# Substitutions in a minibinder against CheW

The target is the chemotaxis protein CheW from Vampirovibrio.

Target sequence: MASRSFATFLLNEQHYGIEILLIREINRQLEMTPIPHAADYIRGLLNLRGQIVTILDLNKRLGLKDTQLSERSHNIILKTDQELQNINNELVTAPDKVGFLVDDIQDVLIVSEEDIEFPPANLGKVDGQFLSGVIKQDNKLVAILSVEKLLRQVAFS

Starting binder sequence: NTRKKMIKKLEELAEEIEEYGDVDDKELFQALNDAEEVIQEIEEDDDEASDEEEELIELLEELMKLIFRVINYDDDAMKELLVVIKKILKKQ

Here is the predicted structure of the unmutated complex.
Amino acid sequence: MASRSFATFLLNEQHYGIEILLIREINRQLEMTPIPHAADYIRGLLNLRGQIVTILDLNKRLGLKDTQLSERSHNIILKTDQELQNINNELVTAPDKVGFLVDDIQDVLIVSEEDIEFPPANLGKVDGQFLSGVIKQDNKLVAILSVEKLLRQVAFS
Amino acid sequence: NTRKKMIKKLEELAEEIEEYGDVDDKELFQALNDAEEVIQEIEEDDDEASDEEEELIELLEELMKLIFRVINYDDDAMKELLVVIKKILKKQ
């Protein structure tokens, strides 16, 4: 029985998930250098042990309400496409170092493949094109994000 | 070999936890990723998983959940994590 594992987190009190294999690390280093004139969903640049990582505000990327940073906020740092080639060449992120700012991390969700339902055209305010699946568990709904679609057409300069 | 990579990382984590009582979140997440890769490798094998492999998967899933709890400041999870790490290492 094939299983899939997701890191779950909150955006505006709703549950979302990203495939664990796409994630390089999670941290709470929230001080960033702003980028003048960048798109509104680009939070800034994070210096992660000498490497520059572009952080996207995932609330804004999905068209959700702004939230204030808190001690519960986290960065989800993604693996690059090159890092993924040694793991699974069907997984896609970006050639650049990118991360997502989220409101809070929650848990690891491990489900069988058959428990992942197709996403709706829209889930509340979130356009379904940014979703790759939906999981219903423990009286809550977890929306699985398509990292590839979230990163498409993002200008990294 | 993915299993050998995971075992090395778990040995390093166990030493760090026993010596310092703490571990860097980066190292914890690397172990979480290594565990997931091992699970995926076992499940993608054409052969049916043995009883021993099924037991390992259960321990690795518990490991991953404990790591996430430690990253999310659950103070009790570090001791539980060390116990699970040692169970995995003993089976190897």
């Amino acid at each position: 029985m094939a299983s899939r594992s997701f890191a779950t987190f909150l955006l505006n009190e709703q549950h979302y998930g990203i495939e664990i294999l796409l994630i390089r690390e999670i941290n709470r280093q929230l001080e960033m250098t702003p980028i003048p004139h960048a798109a509104d969903y680009i939070r800034g640049l994070l210096n992660l042990r000498g490497q520059i990582v572009t952080i996207l505000d995932l609330n804004k990327r999905l068209g959700l309400k702004d939230t204030q940073l808190s001690e519960r906020s986290h960065n989800i740092i993604l693996k690059t496409d090159q890092e993924l080639q040694n793991i699974n060449n069907e997984l896609v992120t970006a050639p650049d170092k990118v991360g997502f700012l989220v409101d809070d991390i929650q848990d690891v969700l491990i489900v069988s493949e058959e428990d992942i339902e197709f996403p709706p055209a829209n889930l509340g305010k979130v356009d379904g094109q940014f979703l790759s699946g939906v999981i219903k568990q423990d009286n809550k709904l977890v929306a699985i994000l398509s990292v590839e679609k979230l990163l498409r057409q993002v200008a990294f300069s | 070999n993915t299993r050998k990579k995971m075992i090395k990382k778990l040995e390093e984590l166990a030493e760090e936890i026993e010596e310092y009582g703490d571990v860097d979140d980066k190292e914890l997440f690397q172990a979480l990723n290594d565990a997931e890769e091992v699970i995926q490798e076992i499940e993608e094998d054409d052969d049916e998983a043995s009883d021993e492999e099924e037991e390992l998967i259960e321990l690795l899933e518990e490991l991953m959940k404990l790591i996430f709890r430690v990253i999310n400041y659950d103070d009790d999870a570090m001791k539980e994590l060390l116990v699970v790490i040692k169970k995995i290492l003993k089976k190897q």

All structures and outcomes here are computed predictions, and none has been measured.

## 1. F29L, E43M

F29L with E43M makes predicted binding much weaker than in the starting binder, our first template. In the template's helix 2, F29 lies across target residues I23 through I26, while E43 touches target A2 and hydrogen-bonds to S3. The new design cannot be placed reliably on CheW, so its contacts are unknown.

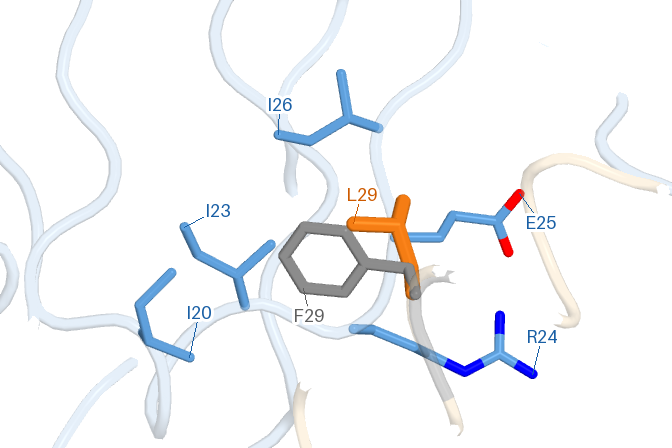
F29L overlaid on the template's pose, with the old side chain gray, the new one orange, and target I20 and I23 through I26 blue. These views use one predicted model apiece and draw its polar contacts as dashes; some don't hold up in repeat predictions, and the text doesn't count them.

## 2. F29L, N33D, E43I, E61A

Honestly, the F29L/N33D/E43I/E61A design looks like a large step backward in predicted binding. Besides changing positions 29 and 43 again, it replaces binder N33, which hydrogen-bonds to target K79 and the I23 backbone, and helix 3's E61, which rests against target I110. No dependable binding mode emerges to show which change matters.

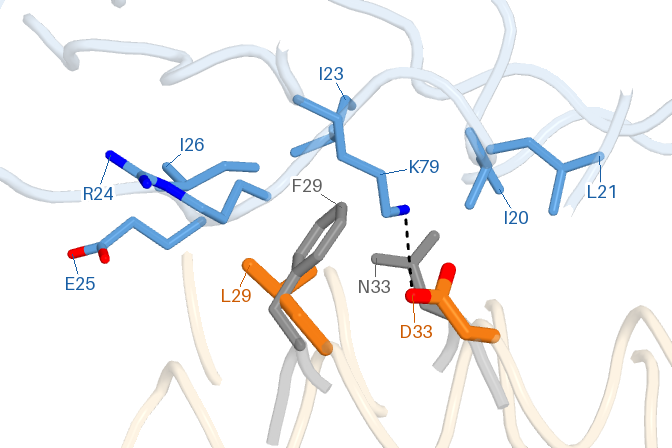
F29L and N33D near target I20, I23 through I26, and K79.

## 3. E36K, E37M

Predicted affinity for E36K with E37M is compromised. On binder helix 2, K36 keeps the hydrogen bond to target S5 and adds bonding to S3 but leaves I20, while M37 touches target L21 as well as I87. Binder N33 and Q40 lose their hydrogen bonds to the target backbone, which may outweigh these gains.

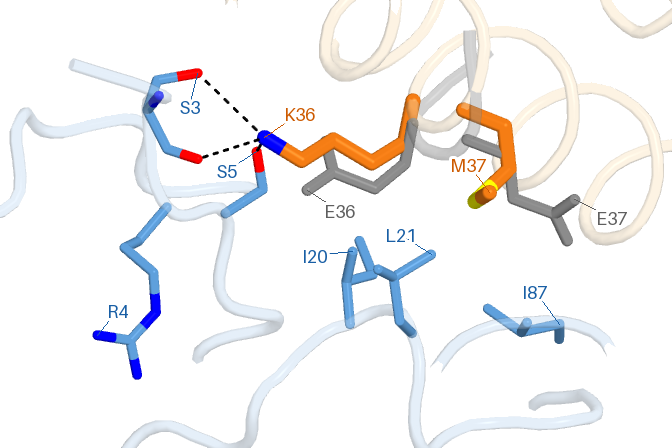
E36K and E37M with target S3, S5, I20, L21 and I87.

## 4. I39A, E43D, E61D, Y73F

Together, I39A, E43D, E61D and Y73F make modelled binding far weaker. Binder A39 gives up a glancing contact with target S3, and D61 still meets target I110. The shorter D43 loses its hydrogen bonding to target S3, and loop residue F73, lacking tyrosine's hydroxyl, touches target R28 without bonding to it. These polar losses are a plausible cause.

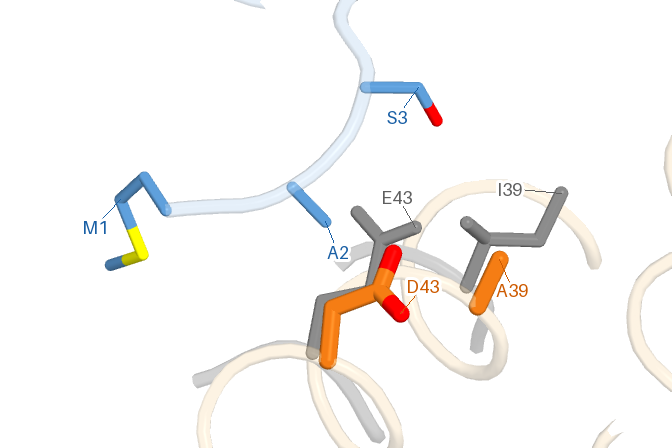
E43D and I39A beside target M1, A2 and S3.

## 5. L32I, E43R, M64K, K65R

The L32I/E43R/M64K/K65R design looks like a major setback in the prediction, which finds no trustworthy placement for it. In the template, L32 contacts target I20, while M64 and K65 skim the surface around target V108. A charged K64 could suit that nonpolar patch poorly, but the charge reversal at binder position 43 is also a suspect.

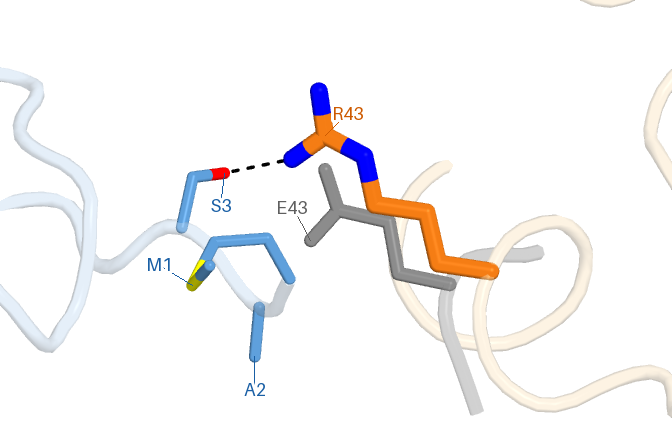
E43R next to target M1, A2 and S3.

## 6. D25E, E36L, F68L, N72H

Computed affinity for D25E, E36L, F68L and N72H is badly compromised. On binder helix 3, F68 spans target A7, I26 and I105 through V108, whereas the smaller leucine reaches only V108. Binder L36 cannot hydrogen-bond to target S5, H72 trades target R72 for D104, and binder position 25 stays peripheral. Losing the broad aromatic face probably matters, though it is not tested alone.

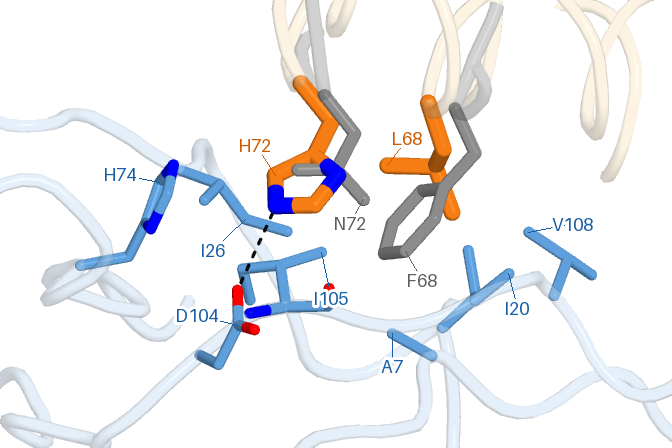
F68L and N72H among target A7, I26, D104, I105 and V108.

## 7. E36Q, E43D, I71V, N72D

E36Q, E43D, I71V and N72D make expected binding much weaker. Binder Q36 and D43 keep their hydrogen bonds to target S5 and S3, and V71 stays marginal. Binder D72 forms a salt bridge with target R72, but loses the I105 backbone bond and sits near acidic D104. That repulsion may contribute, along with hydrogen bonds lost by binder Q40 and Y73.

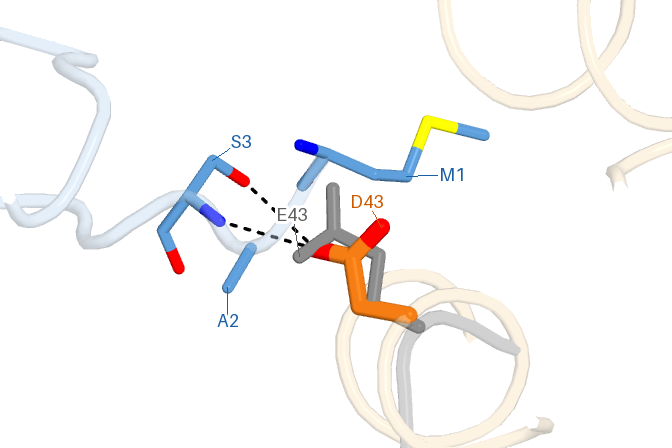
E43D alongside target M1, A2 and S3.

## 8. F29Q, N72T

Frankly, F29Q with N72T looks like a big step backward in modelled affinity. Of the target stretch that binder F29 covers, glutamine touches only E25. Binder T72 stays against target I105 but lacks asparagine's hydrogen bonds. A polar side chain at position 29 seems a poor partner for target I23 and I26, although either substitution could be responsible.

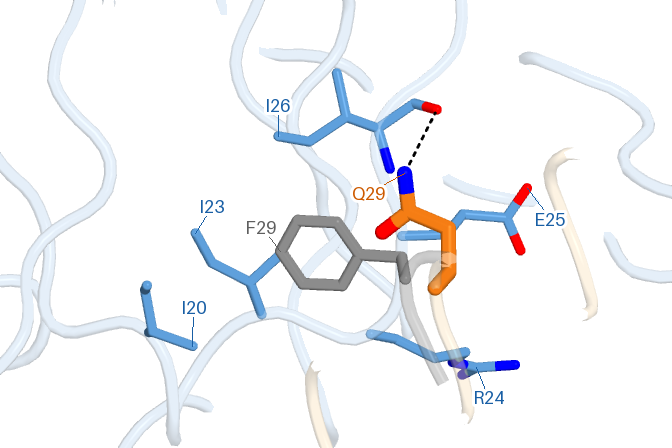
F29Q facing target I20 and I23 through I26.

## 9. K26E, I39L, E43Y, N72M

For K26E, I39L, E43Y and N72M, predicted affinity is reduced. On binder helix 2, E26 turns a like-charge pairing with target R49 into a salt bridge. However, binder Y43 and M72 keep only packing, against target S3 and I105 respectively, and L39 has no lasting contact. The lost hydrogen bonds may mask a useful charge reversal.

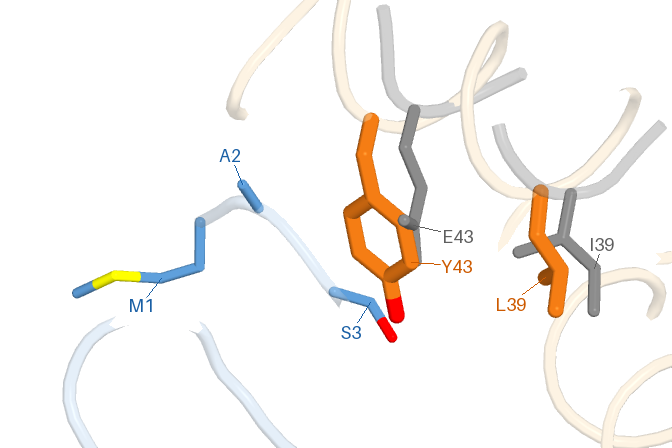
E43Y and I39L near target M1, A2 and S3.

## 10. F29M, E36D

F29M with E36D makes predicted binding stronger. Binder M29 retains target I23 through I26 and adds I20, perhaps because a flexible, unbranched nonpolar chain follows this surface well. Binder D36 keeps the bond to target S5 while withdrawing from I20 and L21. Binder M64 and I71 also settle against target V108 and I26, respectively. Credit cannot be divided, and both substitutions enter the template.

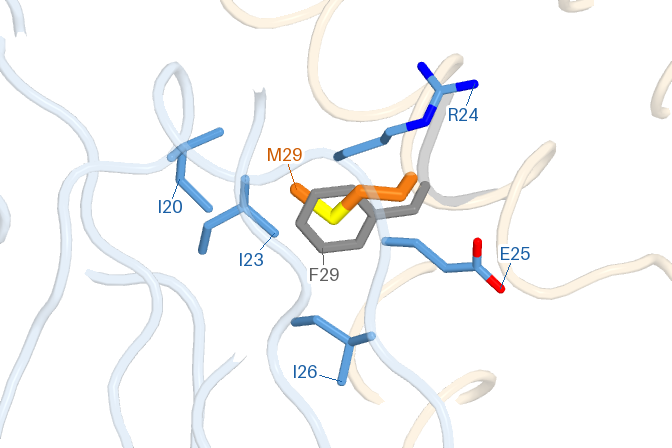
F29M against target I20 and I23 through I26.

## 11. N72H, Y73F

Against the new template, N72H with Y73F looks like a large step backward in computed binding. Binder H72 preserves asparagine's contacts with target I105 and adds a hydrogen bond to D104, while F73 leans on target R28 as tyrosine does. These contacts do not explain the decline.

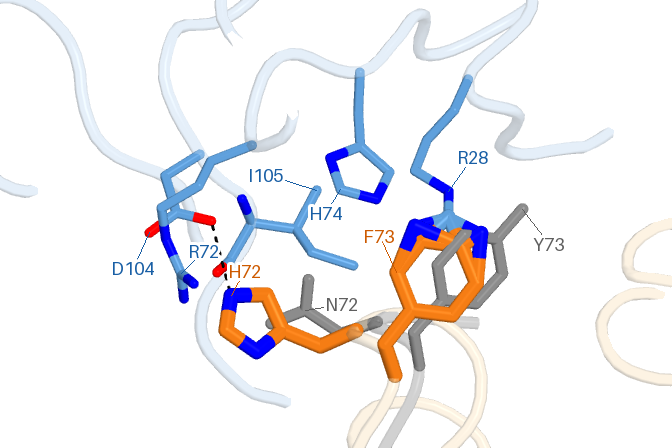
N72H and Y73F with target R28, R72, D104 and I105.

## 12. E16Q, L32A, Q40I, I71L

Expected affinity for E16Q, L32A, Q40I and I71L is essentially unaltered. Binder position 16, in helix 1, stays out of the interface, and A32 lets go of target I20. Binder I40 exchanges a bond to the target S3 backbone for contact with L21, and L71 keeps target I26 but not I105. These positions may be tolerant, or the effects may cancel. The template stays.

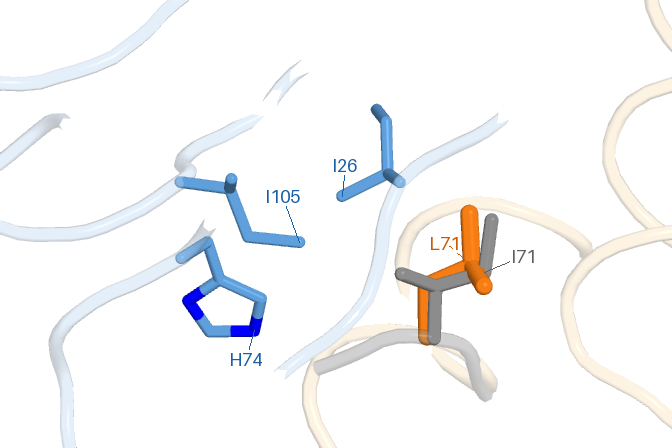
I71L beside target I26, H74 and I105.

## 13. K26T, N33L

K26T with N33L makes modelled binding far weaker. Binder T26 removes a positive charge near target R24 and R49 but makes little contact. Binder L33 reaches target I20 at the expense of hydrogen bonds to K79 and the I23 backbone, and M29 loses target I20 and R24. New polar contacts with target R28 apparently fail to compensate.

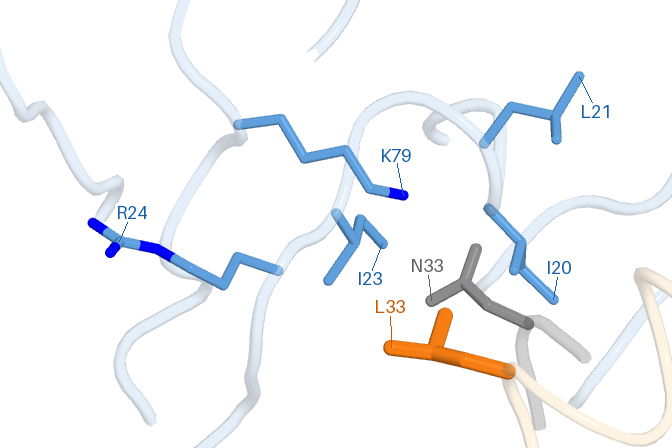
N33L among target I20, L21, I23, R24 and K79.

## 14. K26E, K65H, I71Y, N72R

Honestly, the K26E/K65H/I71Y/N72R design looks like an improvement in predicted affinity. Binder E26 forms salt bridges with target R24 and R49, where lysine faced like charges. On helix 3, H65 replaces a salt bridge to target D107 with a hydrogen bond and packing. Binder Y71 keeps target I26 and bonds to H74 through its own backbone, while binder R72 hydrogen-bonds to the target backbone at Q106 instead of I105. Better charge matching plausibly helps, though no substitution is isolated. All four join the template.

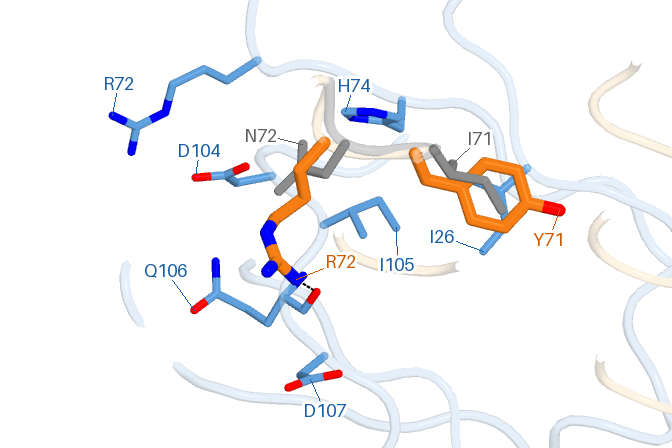
N72R and I71Y with target I26, H74, I105 and Q106.

## 15. L32F, E61W

Computed affinity for L32F with E61W is severely compromised. Binder F32 extends beyond target I20 to S5 and V108, while W61 only grazes target I110. Binder D36 loses target S5 and binder M64 loses target V108, suggesting that the larger ring at position 32 crowds its neighbours away from their partners.

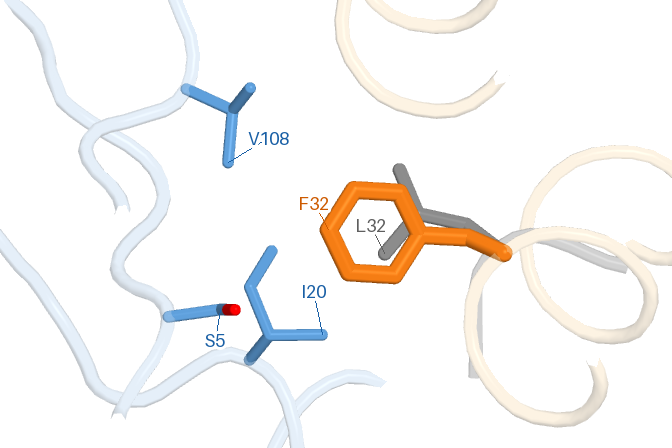
L32F near target S5, I20 and V108.

## 16. E26F, M29R, N33Q, E61H

E26F, M29R, N33Q and E61H make predicted binding much weaker. Binder F26 forfeits the salt bridges to target R24 and R49. Binder R29 bonds to the target R24 backbone but leaves I23 and I26 and brings positive charge near R24 and K79. Contacts at binder positions 33 and 61 change little, so charge mismatch and lost packing are the likelier causes.

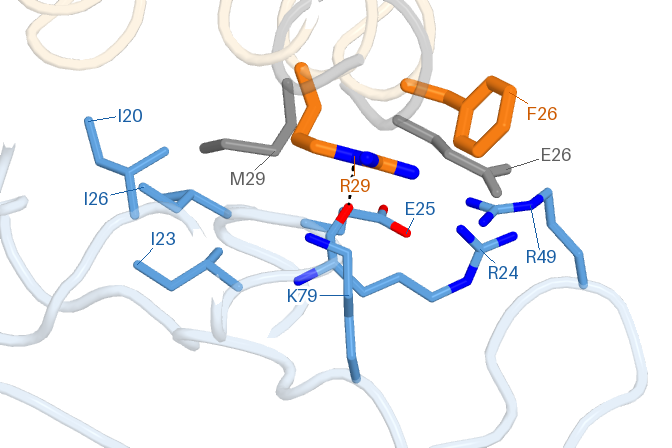
M29R and E26F with target I23 through I26, R49 and K79.

## The resulting binder

Design 14 is the best by prediction, carrying K26E, F29M, E36D, K65H, I71Y and N72R.

Final sequence: NTRKKMIKKLEELAEEIEEYGDVDDEELMQALNDADEVIQEIEEDDDEASDEEEELIELLEELMHLIFRVYRYDDDAMKELLVVIKKILKKQ

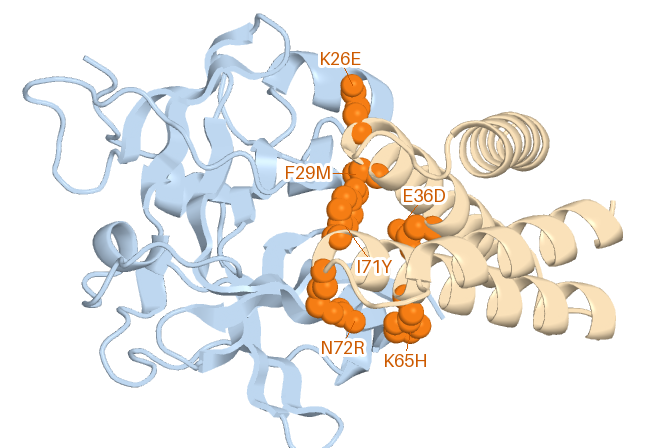
The final complex, with CheW pale blue, the binder pale orange, and side chains changed from the start as orange spheres.

## What CheW wants from a binder

The predictions favor a nonpolar centre, with methionine at binder position 29 across target I23 through I26, and phenylalanine at 68 over target A7, I20, I26, I105 and V108. Binder L32, M64 and Y71 pack around it.

At the edges, they favor glutamate at binder position 26, facing target R24 and R49, and hydrogen-bonding side chains at 36 and 43, where aspartate meets target S5 and glutamate meets S3. Along helix 3, binder E61 rests on target I110, H65 bonds to target D107, and R72 reaches the target Q106 backbone.

They argue against leucine, glutamine or arginine at binder position 29, a smaller side chain at 68, a bulky ring at 32, and replacing E43, E61 or Y73. Each of these changes comes bundled with others, so the warnings are inferences. Added contacts alone are a poor guide, since several designs gain them while losing established hydrogen bonds and are predicted to bind more weakly.